The target is a DUF2147 domain-containing protein from Helicobacter, and the sequence shown may be just one domain of it.

Target sequence: MKKVLFLMIATLSLRAVDVDGFYKVPNFLMYKGAYVYAFNYHGQMLAYGVANLNNTPAKKDTCNPNKKLRTRSDKGVIFLKDLRISNTKLEGGISYNFQDCFQYYTKGEILQNGDLKLTFSLDSTFVFAKSVIWHRLSESEIKELHLEPFSFDEVIKTLQDK

The site combines strands with loops, including a largely hydrophobic stretch from L122 to A129. The binder is a 124-residue nanobody, numbered sequentially along its chain, as is the target.

Starting nanobody: QVQLQQSGGGLVQAGGSLRLSCAASGRTFSSYSFGWFRQAPGKEREFVGGINWDLGTTTYADSVRGRFTISRDDAKATVYLQMNSLKPEDTAVYYCATDDLSYSVTTIDGRLIWGQGTQVTVSS

Computed backbone of the complex, before any changes:
């Protein structure tokens, strides 16, 4: 009996878009970097900070325009949302930066090595946009840094914050 | 630290052309992106077009698309606005701007470094 292997192409295409993991956000311009966890949530990429670079403690969101949010930690809070995943493209997103308390239009691309090229802009024309590479951490890097995801139930609640 | 020096404005007949220049100087690399803006008397400043060097993209306002072209000369650290088929409604002071990497203020206008402005007058 001949076995036919005809499903390989379809299954490989579905598996090529796995964004779930830990990423290193580098220091960039005057902004300090962090380790973040990014994941697919109903076809959108969400992300939250898990730890600062160099083991500095989490800070409070003290300059948030909403006074009720000013006591929250800057870790375990969704800061990247609405970023729709379409093959290797990331589109239509909004990010909040805890360090300047601005929202940024966000788009990007999943690179072949699994890194993310993210582009942030204050305005929707992206004329003054800046791009940053988020390095996807390997399993050994995650273990060496002792990184753990936060509780999904607690993190996802922060998506409702205004 | 970054300074923008504009040149190239003036008076021109409708249907004519002008090229505006915006030269960057200083120690920071503010050549990432440049925007062109204009302000007519009694009106708010409006976006004309811009170039993002990181993305390699150029964007134009609908009112100038197909008539205006942005280009650059990296060796001279200069951005140009070529304005063709000029109309009387293009009369304005034209400004170039680049991003101030300090992010010290709460508005996009306050985060930009502005050139001094160049008057363009299009007579009918």

All structures and binding effects here are computed and would need confirming by experiment. Each variant is made from, and compared with, the baseline, meaning the best design so far. Replacements are always in the binder.

Is the CDR3 variant Y103I expected to bind less well than the starting design?

Result: Yes, weaker binding is predicted. The tyrosine rests against target L29, M30 and Y31, whereas the variant yields no reliable pose. A short, branched isoleucine probably cannot cover this patch as a broad ring does.

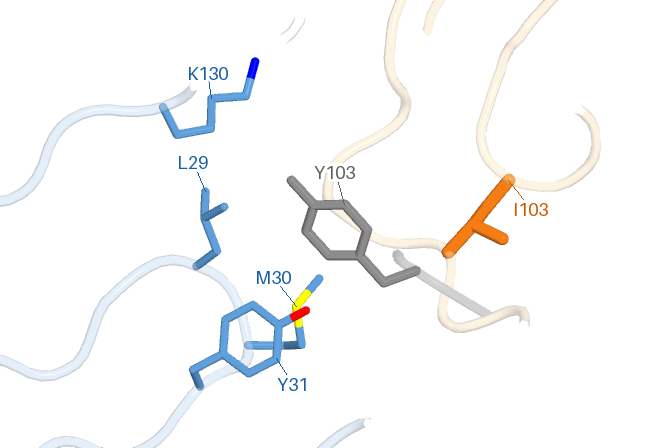
Y103I overlaid on the earlier pose near target L29, M30 and Y31, with the old side chain gray, the new one orange and target residues blue. Here and below, any dashes link polar atoms that lie close in one sampled model; the text counts only contacts that most of the models share.

Would L101F, in CDR3, strengthen the predicted grip?

Result: Yes, it strengthens predicted binding and becomes the baseline. Leucine only grazes target M30 and K130; phenylalanine packs against both and reaches L29, suggesting that the ring fills spare hydrophobic space. Binder R111 also gains a salt bridge to target D100. These gains appear to outweigh losing binder D99's salt bridge to target K130, binder N52's hydrogen bond to target F126 and binder T106's packing on target F102.

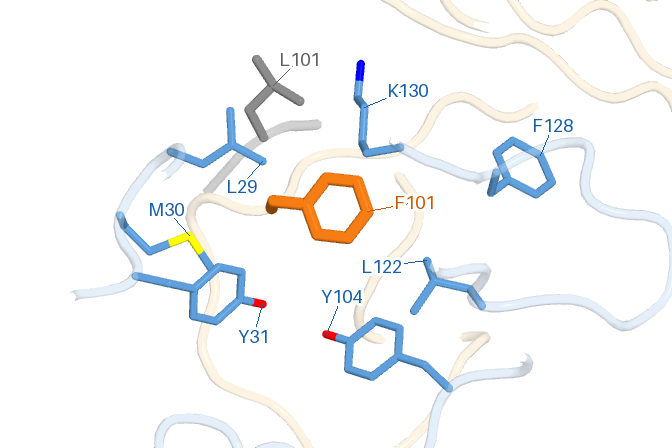
L101F beside target L29, M30 and K130.

Could S104K with R111H, both in CDR3, cost the binder some modelled grip?

Result: Yes, the modelled grip loosens. Neither serine nor lysine at binder 104 makes a lasting contact here. Histidine keeps arginine's packing on target L122 but loses its salt bridge to target D100 and hydrogen bond to target Y104, plausibly because it is shorter and mostly uncharged. The binder N52 and D99 contacts lost earlier return, evidently without compensating.

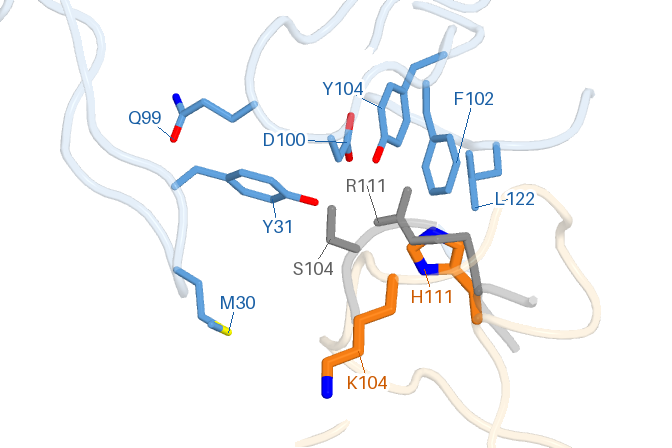
S104K and R111H with target D100, Y104 and L122.

Is the CDR3 variant D99P expected to bind less well than the baseline?

Result: No, comparable binding is predicted, and the baseline stands. Proline lies against target F128 just as aspartate does, although binder F101 loses contact with target K130. The negative charge therefore seems dispensable in this design.

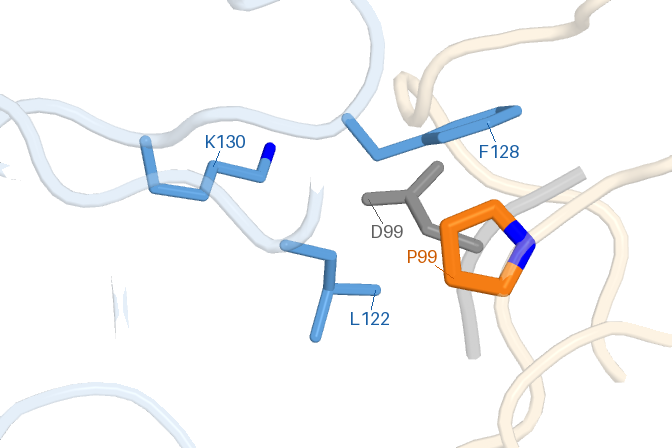
D99P near target F128 and K130.

Would S33L in CDR1, with A97P at the base of CDR3, strengthen the predicted grip?

Result: No, predicted binding is much weaker. Binder S33 hydrogen-bonds to the target's V127 backbone and packs against F128, which binder A97 just brushes. The variant has no dependable pose. Leucine may crowd this spot, or proline may distort the start of the loop; the pair cannot separate these explanations.

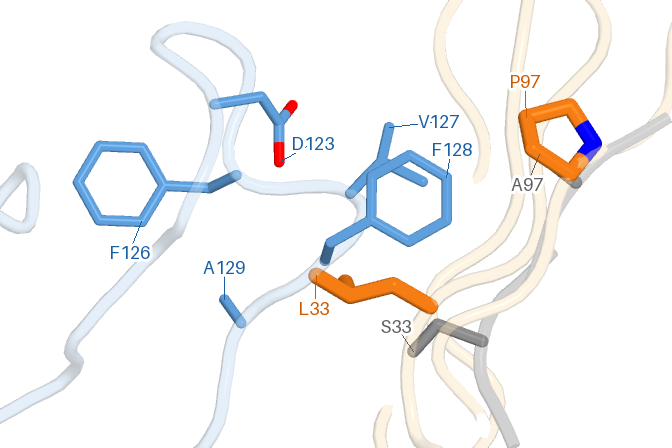
S33L and A97P overlaid on the earlier pose near target V127 and F128.

Could F101R with R111P, both in CDR3, cost the binder some modelled grip?

Result: Yes, the modelled grip loosens greatly. Arginine at 101 gives up the ring's packing on target L29 and M30 and scarcely meets K130, whose positive charge may repel it. Proline at 111 keeps none of arginine's contacts with target D100, Y104 and L122, and binder I108 also leaves L122. Binder N52 and D99 regain their polar contacts, but either replacement could explain the decline.

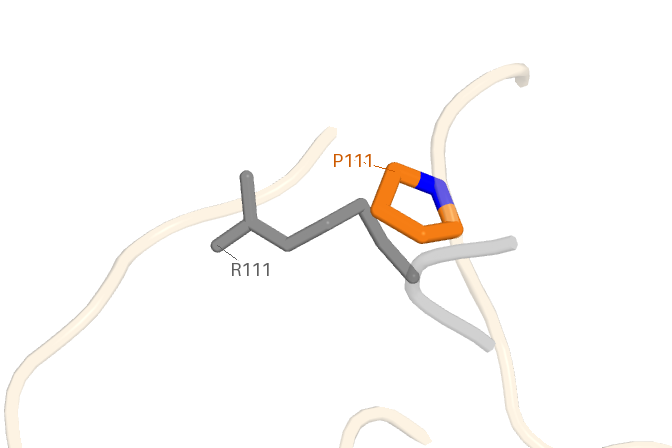
R111P, with the old binder overlaid on the new pose and no target residue near enough to draw.

Is the variant with L55F in CDR2 and D99Y in CDR3 expected to bind less well?

Result: Yes, far weaker binding is predicted. Binder L55 normally sits against target T119, and binder D99 against F128; with both rings introduced, no trustworthy pose emerges. Since compact proline is tolerated at 99, excess bulk at one or both positions is a reasonable guess.

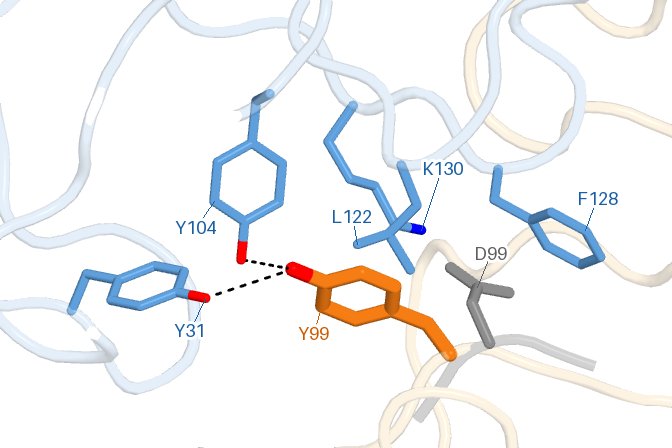
D99Y with target L122, F128 and K130.

Would S31D in CDR1, with S104Y in CDR3, strengthen the predicted grip?

Result: No, it weakens the predicted grip. Binder 31 keeps its hydrogen bond to target K130, which uses the binder's backbone and so needs no particular side chain. Tyrosine adds packing on target D100 where serine has no stable contact. These contacts do not explain the decline.

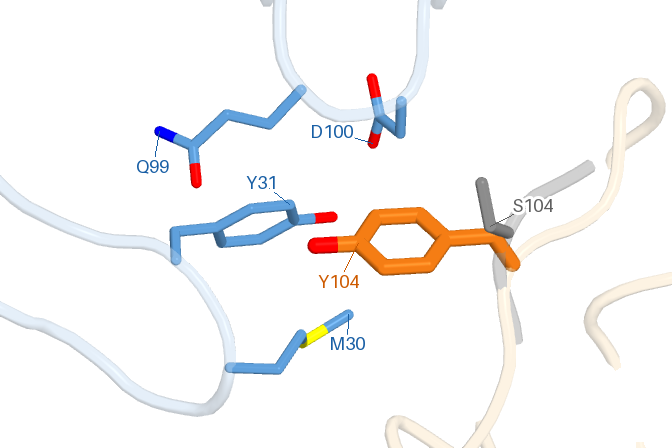
S104Y near target Q99 and D100.

Could S104K alone cost the binder some modelled grip?

Result: No, the modelled grip stays about as before, and the baseline is unchanged. Unlike serine, lysine reaches the target, hydrogen-bonding to the Q99 backbone and lying against D100, while binder N52 regains its bond to target F126. Extra contacts evidently need not bring a gain. The comparison also points to R111H as the harmful half of the earlier pair.

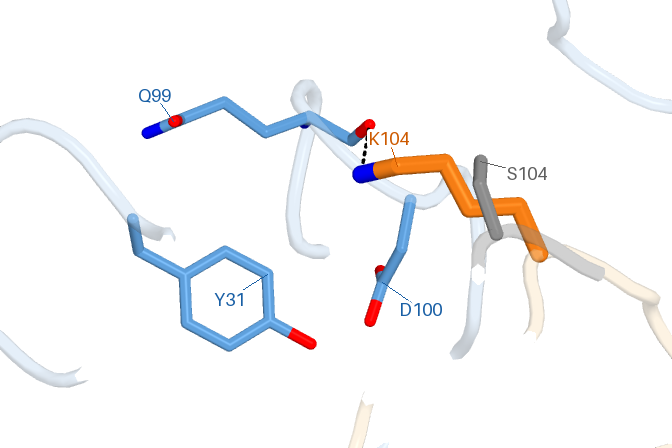
S104K beside target Q99 and D100.

Is the S104A variant expected to bind less well than the baseline?

Result: Yes, weaker binding is predicted. Neither side chain holds a contact with the target. Binder I108 loses its packing on target D123, while binder N52 regains its bond to target F126. The effect may be indirect, through the shape of CDR3, but the contacts leave it uncertain.

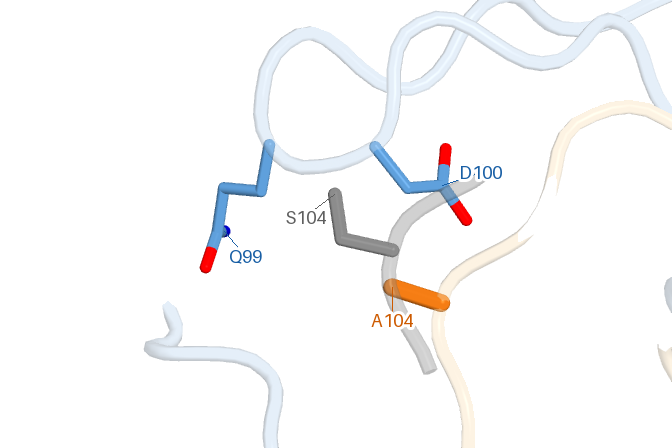
S104A near target Q99 and D100.

Would N52W in CDR2, with I108E in CDR3, strengthen the predicted grip?

Result: No, predicted binding falls sharply, and no reliable pose is found. Binder N52 packs on target V127 and hydrogen-bonds to the backbone of V127 and A129, an arrangement that bulky tryptophan is unlikely to reproduce. Binder I108 rests on target L122 and D123, where glutamate would face a hydrophobic side chain and a like charge. Either could be responsible.

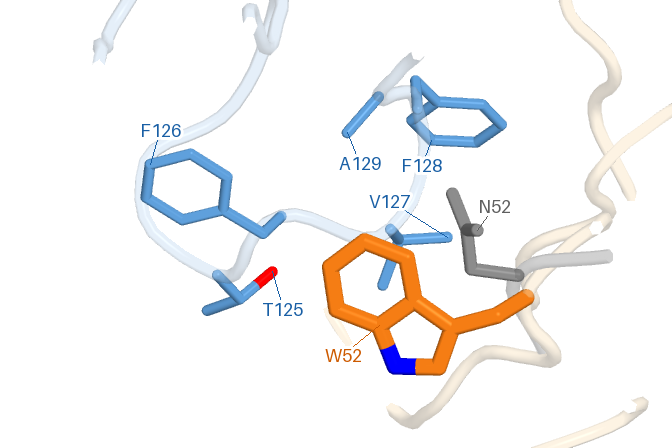
N52W overlaid on the earlier pose near target V127, F128 and A129.

Could G50Y in CDR2, with S104D in CDR3, cost the binder some modelled grip?

Result: Yes, the modelled grip loosens severely, leaving no credible pose. Binder G50 lightly touches target V127, so a tyrosine there may lack room. Aspartate replaces a serine with no lasting contact and could be repelled by nearby target D100. Neither cause is isolated.

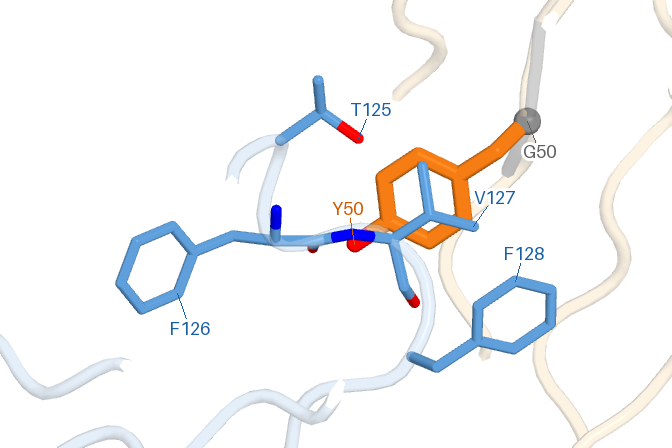
G50Y overlaid on the earlier pose near target T125, F126 and V127.

Is the CDR2 variant with N52T and T59L expected to bind less well?

Result: Yes, much weaker binding is predicted, with no dependable pose. Threonine is polar but may be too short for asparagine's bonds to the target's V127 and A129 backbone. Leucine adds bulk where binder T59 only skims target T125 and V127. Both variants lacking N52 fare badly, though each carries a second replacement.

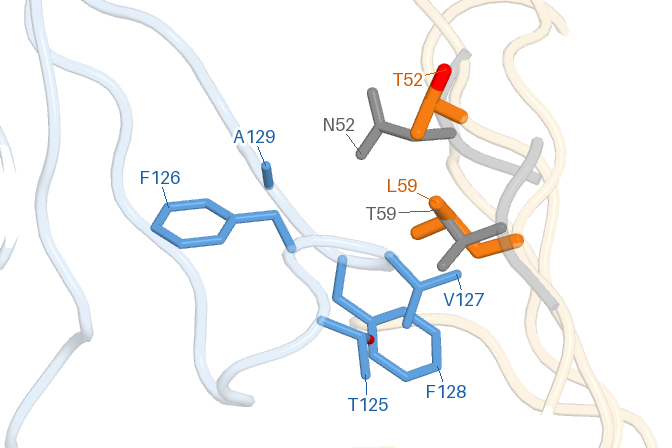
N52T and T59L near target T125, V127 and A129.

Would F101Y with T106S, both in CDR3, strengthen the predicted grip?

Result: No, it greatly weakens the predicted grip, and the pose becomes uncertain. Tyrosine adds a hydroxyl to the ring that packs on target L29, M30 and K130, perhaps burying it without a partner. Serine removes a methyl group from a threonine that grazes target D100, C101 and F102. This pair alone cannot assign the cause.

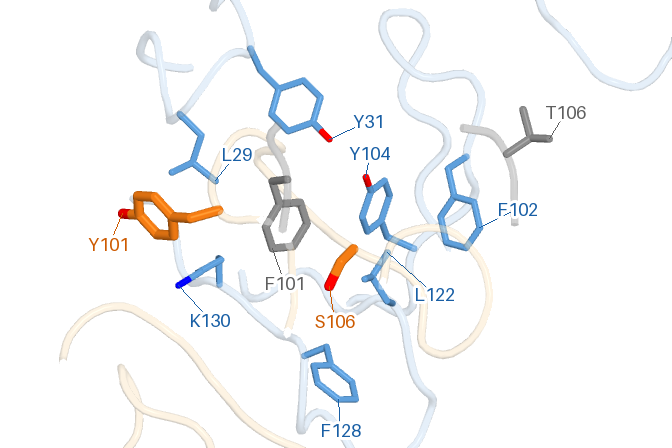
F101Y and T106S overlaid on the earlier pose near target L29, F102 and K130.

Could S104K with T106S cost the binder some modelled grip?

Result: No, the modelled grip tightens greatly, and this becomes the baseline. Lysine now packs on target M30, where serine had no lasting contact, and S106 settles against target F102, which threonine only grazed. Binder D54 gains contacts with target K117 and S131, and binder N52 regains its bond to target F126. In exchange, binder S33 loses its bond to target V127, while binder F47 and I108 leave target T125 and L122, respectively.

Because S104K alone changes little, T106S matters in this setting, perhaps by letting the loop reseat; whether it helps without the lysine is untested. This also makes F101Y the likelier problem in the preceding variant.

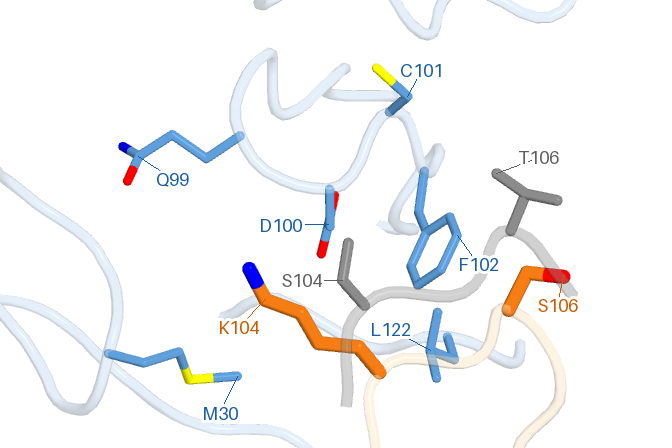
S104K and T106S with target M30 and F102.

The best design overall carries L101F, S104K and T106S. It is predicted to bind far better than the start, with a confidently modelled interface.

Final nanobody: QVQLQQSGGGLVQAGGSLRLSCAASGRTFSSYSFGWFRQAPGKEREFVGGINWDLGTTTYADSVRGRFTISRDDAKATVYLQMNSLKPEDTAVYYCATDDFSYKVSTIDGRLIWGQGTQVTVSS

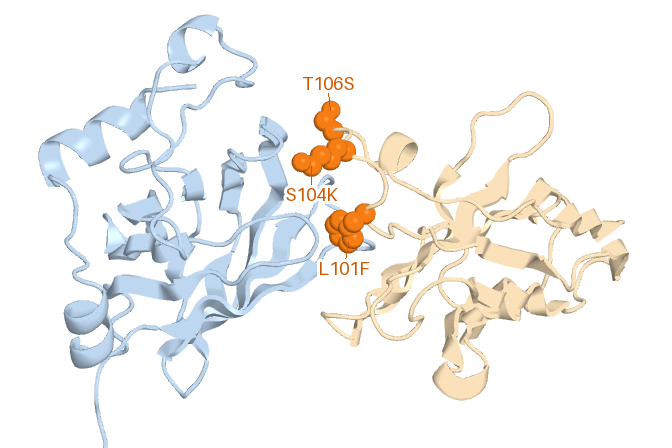
The final complex, with the target pale blue, the binder pale orange and the changed side chains as orange spheres.

The predictions favor a binder that encloses the target's hydrophobic loop. Binder S33, F37, D99, I108 and L112 surround target F128, while binder F47, N52 and T59 cover target V127. Asparagine suits binder 52, bonding to the backbone of target F126, V127 and A129. Binder D54 supplies a negative charge for target K130, and binder L55 a hydrophobic contact for target T119.

In CDR3, the predictions favor phenylalanine at 101 against target L29 and K130, tyrosine retained at 103, and lysine at 104 paired with a small serine at 106, meeting target M30 and F102. Arginine remains preferred at 111, although its final contact is packing on target L122. Binder 99 tolerates losing its charge.

They disfavor isoleucine at binder 103, alanine at 104 and histidine at 111. On the less certain evidence of paired replacements, it is also best to avoid extra bulk at binder 33, 50, 52, 55, 59 or 99, polar or charged groups at 101 or 108, and proline at 97 or 111.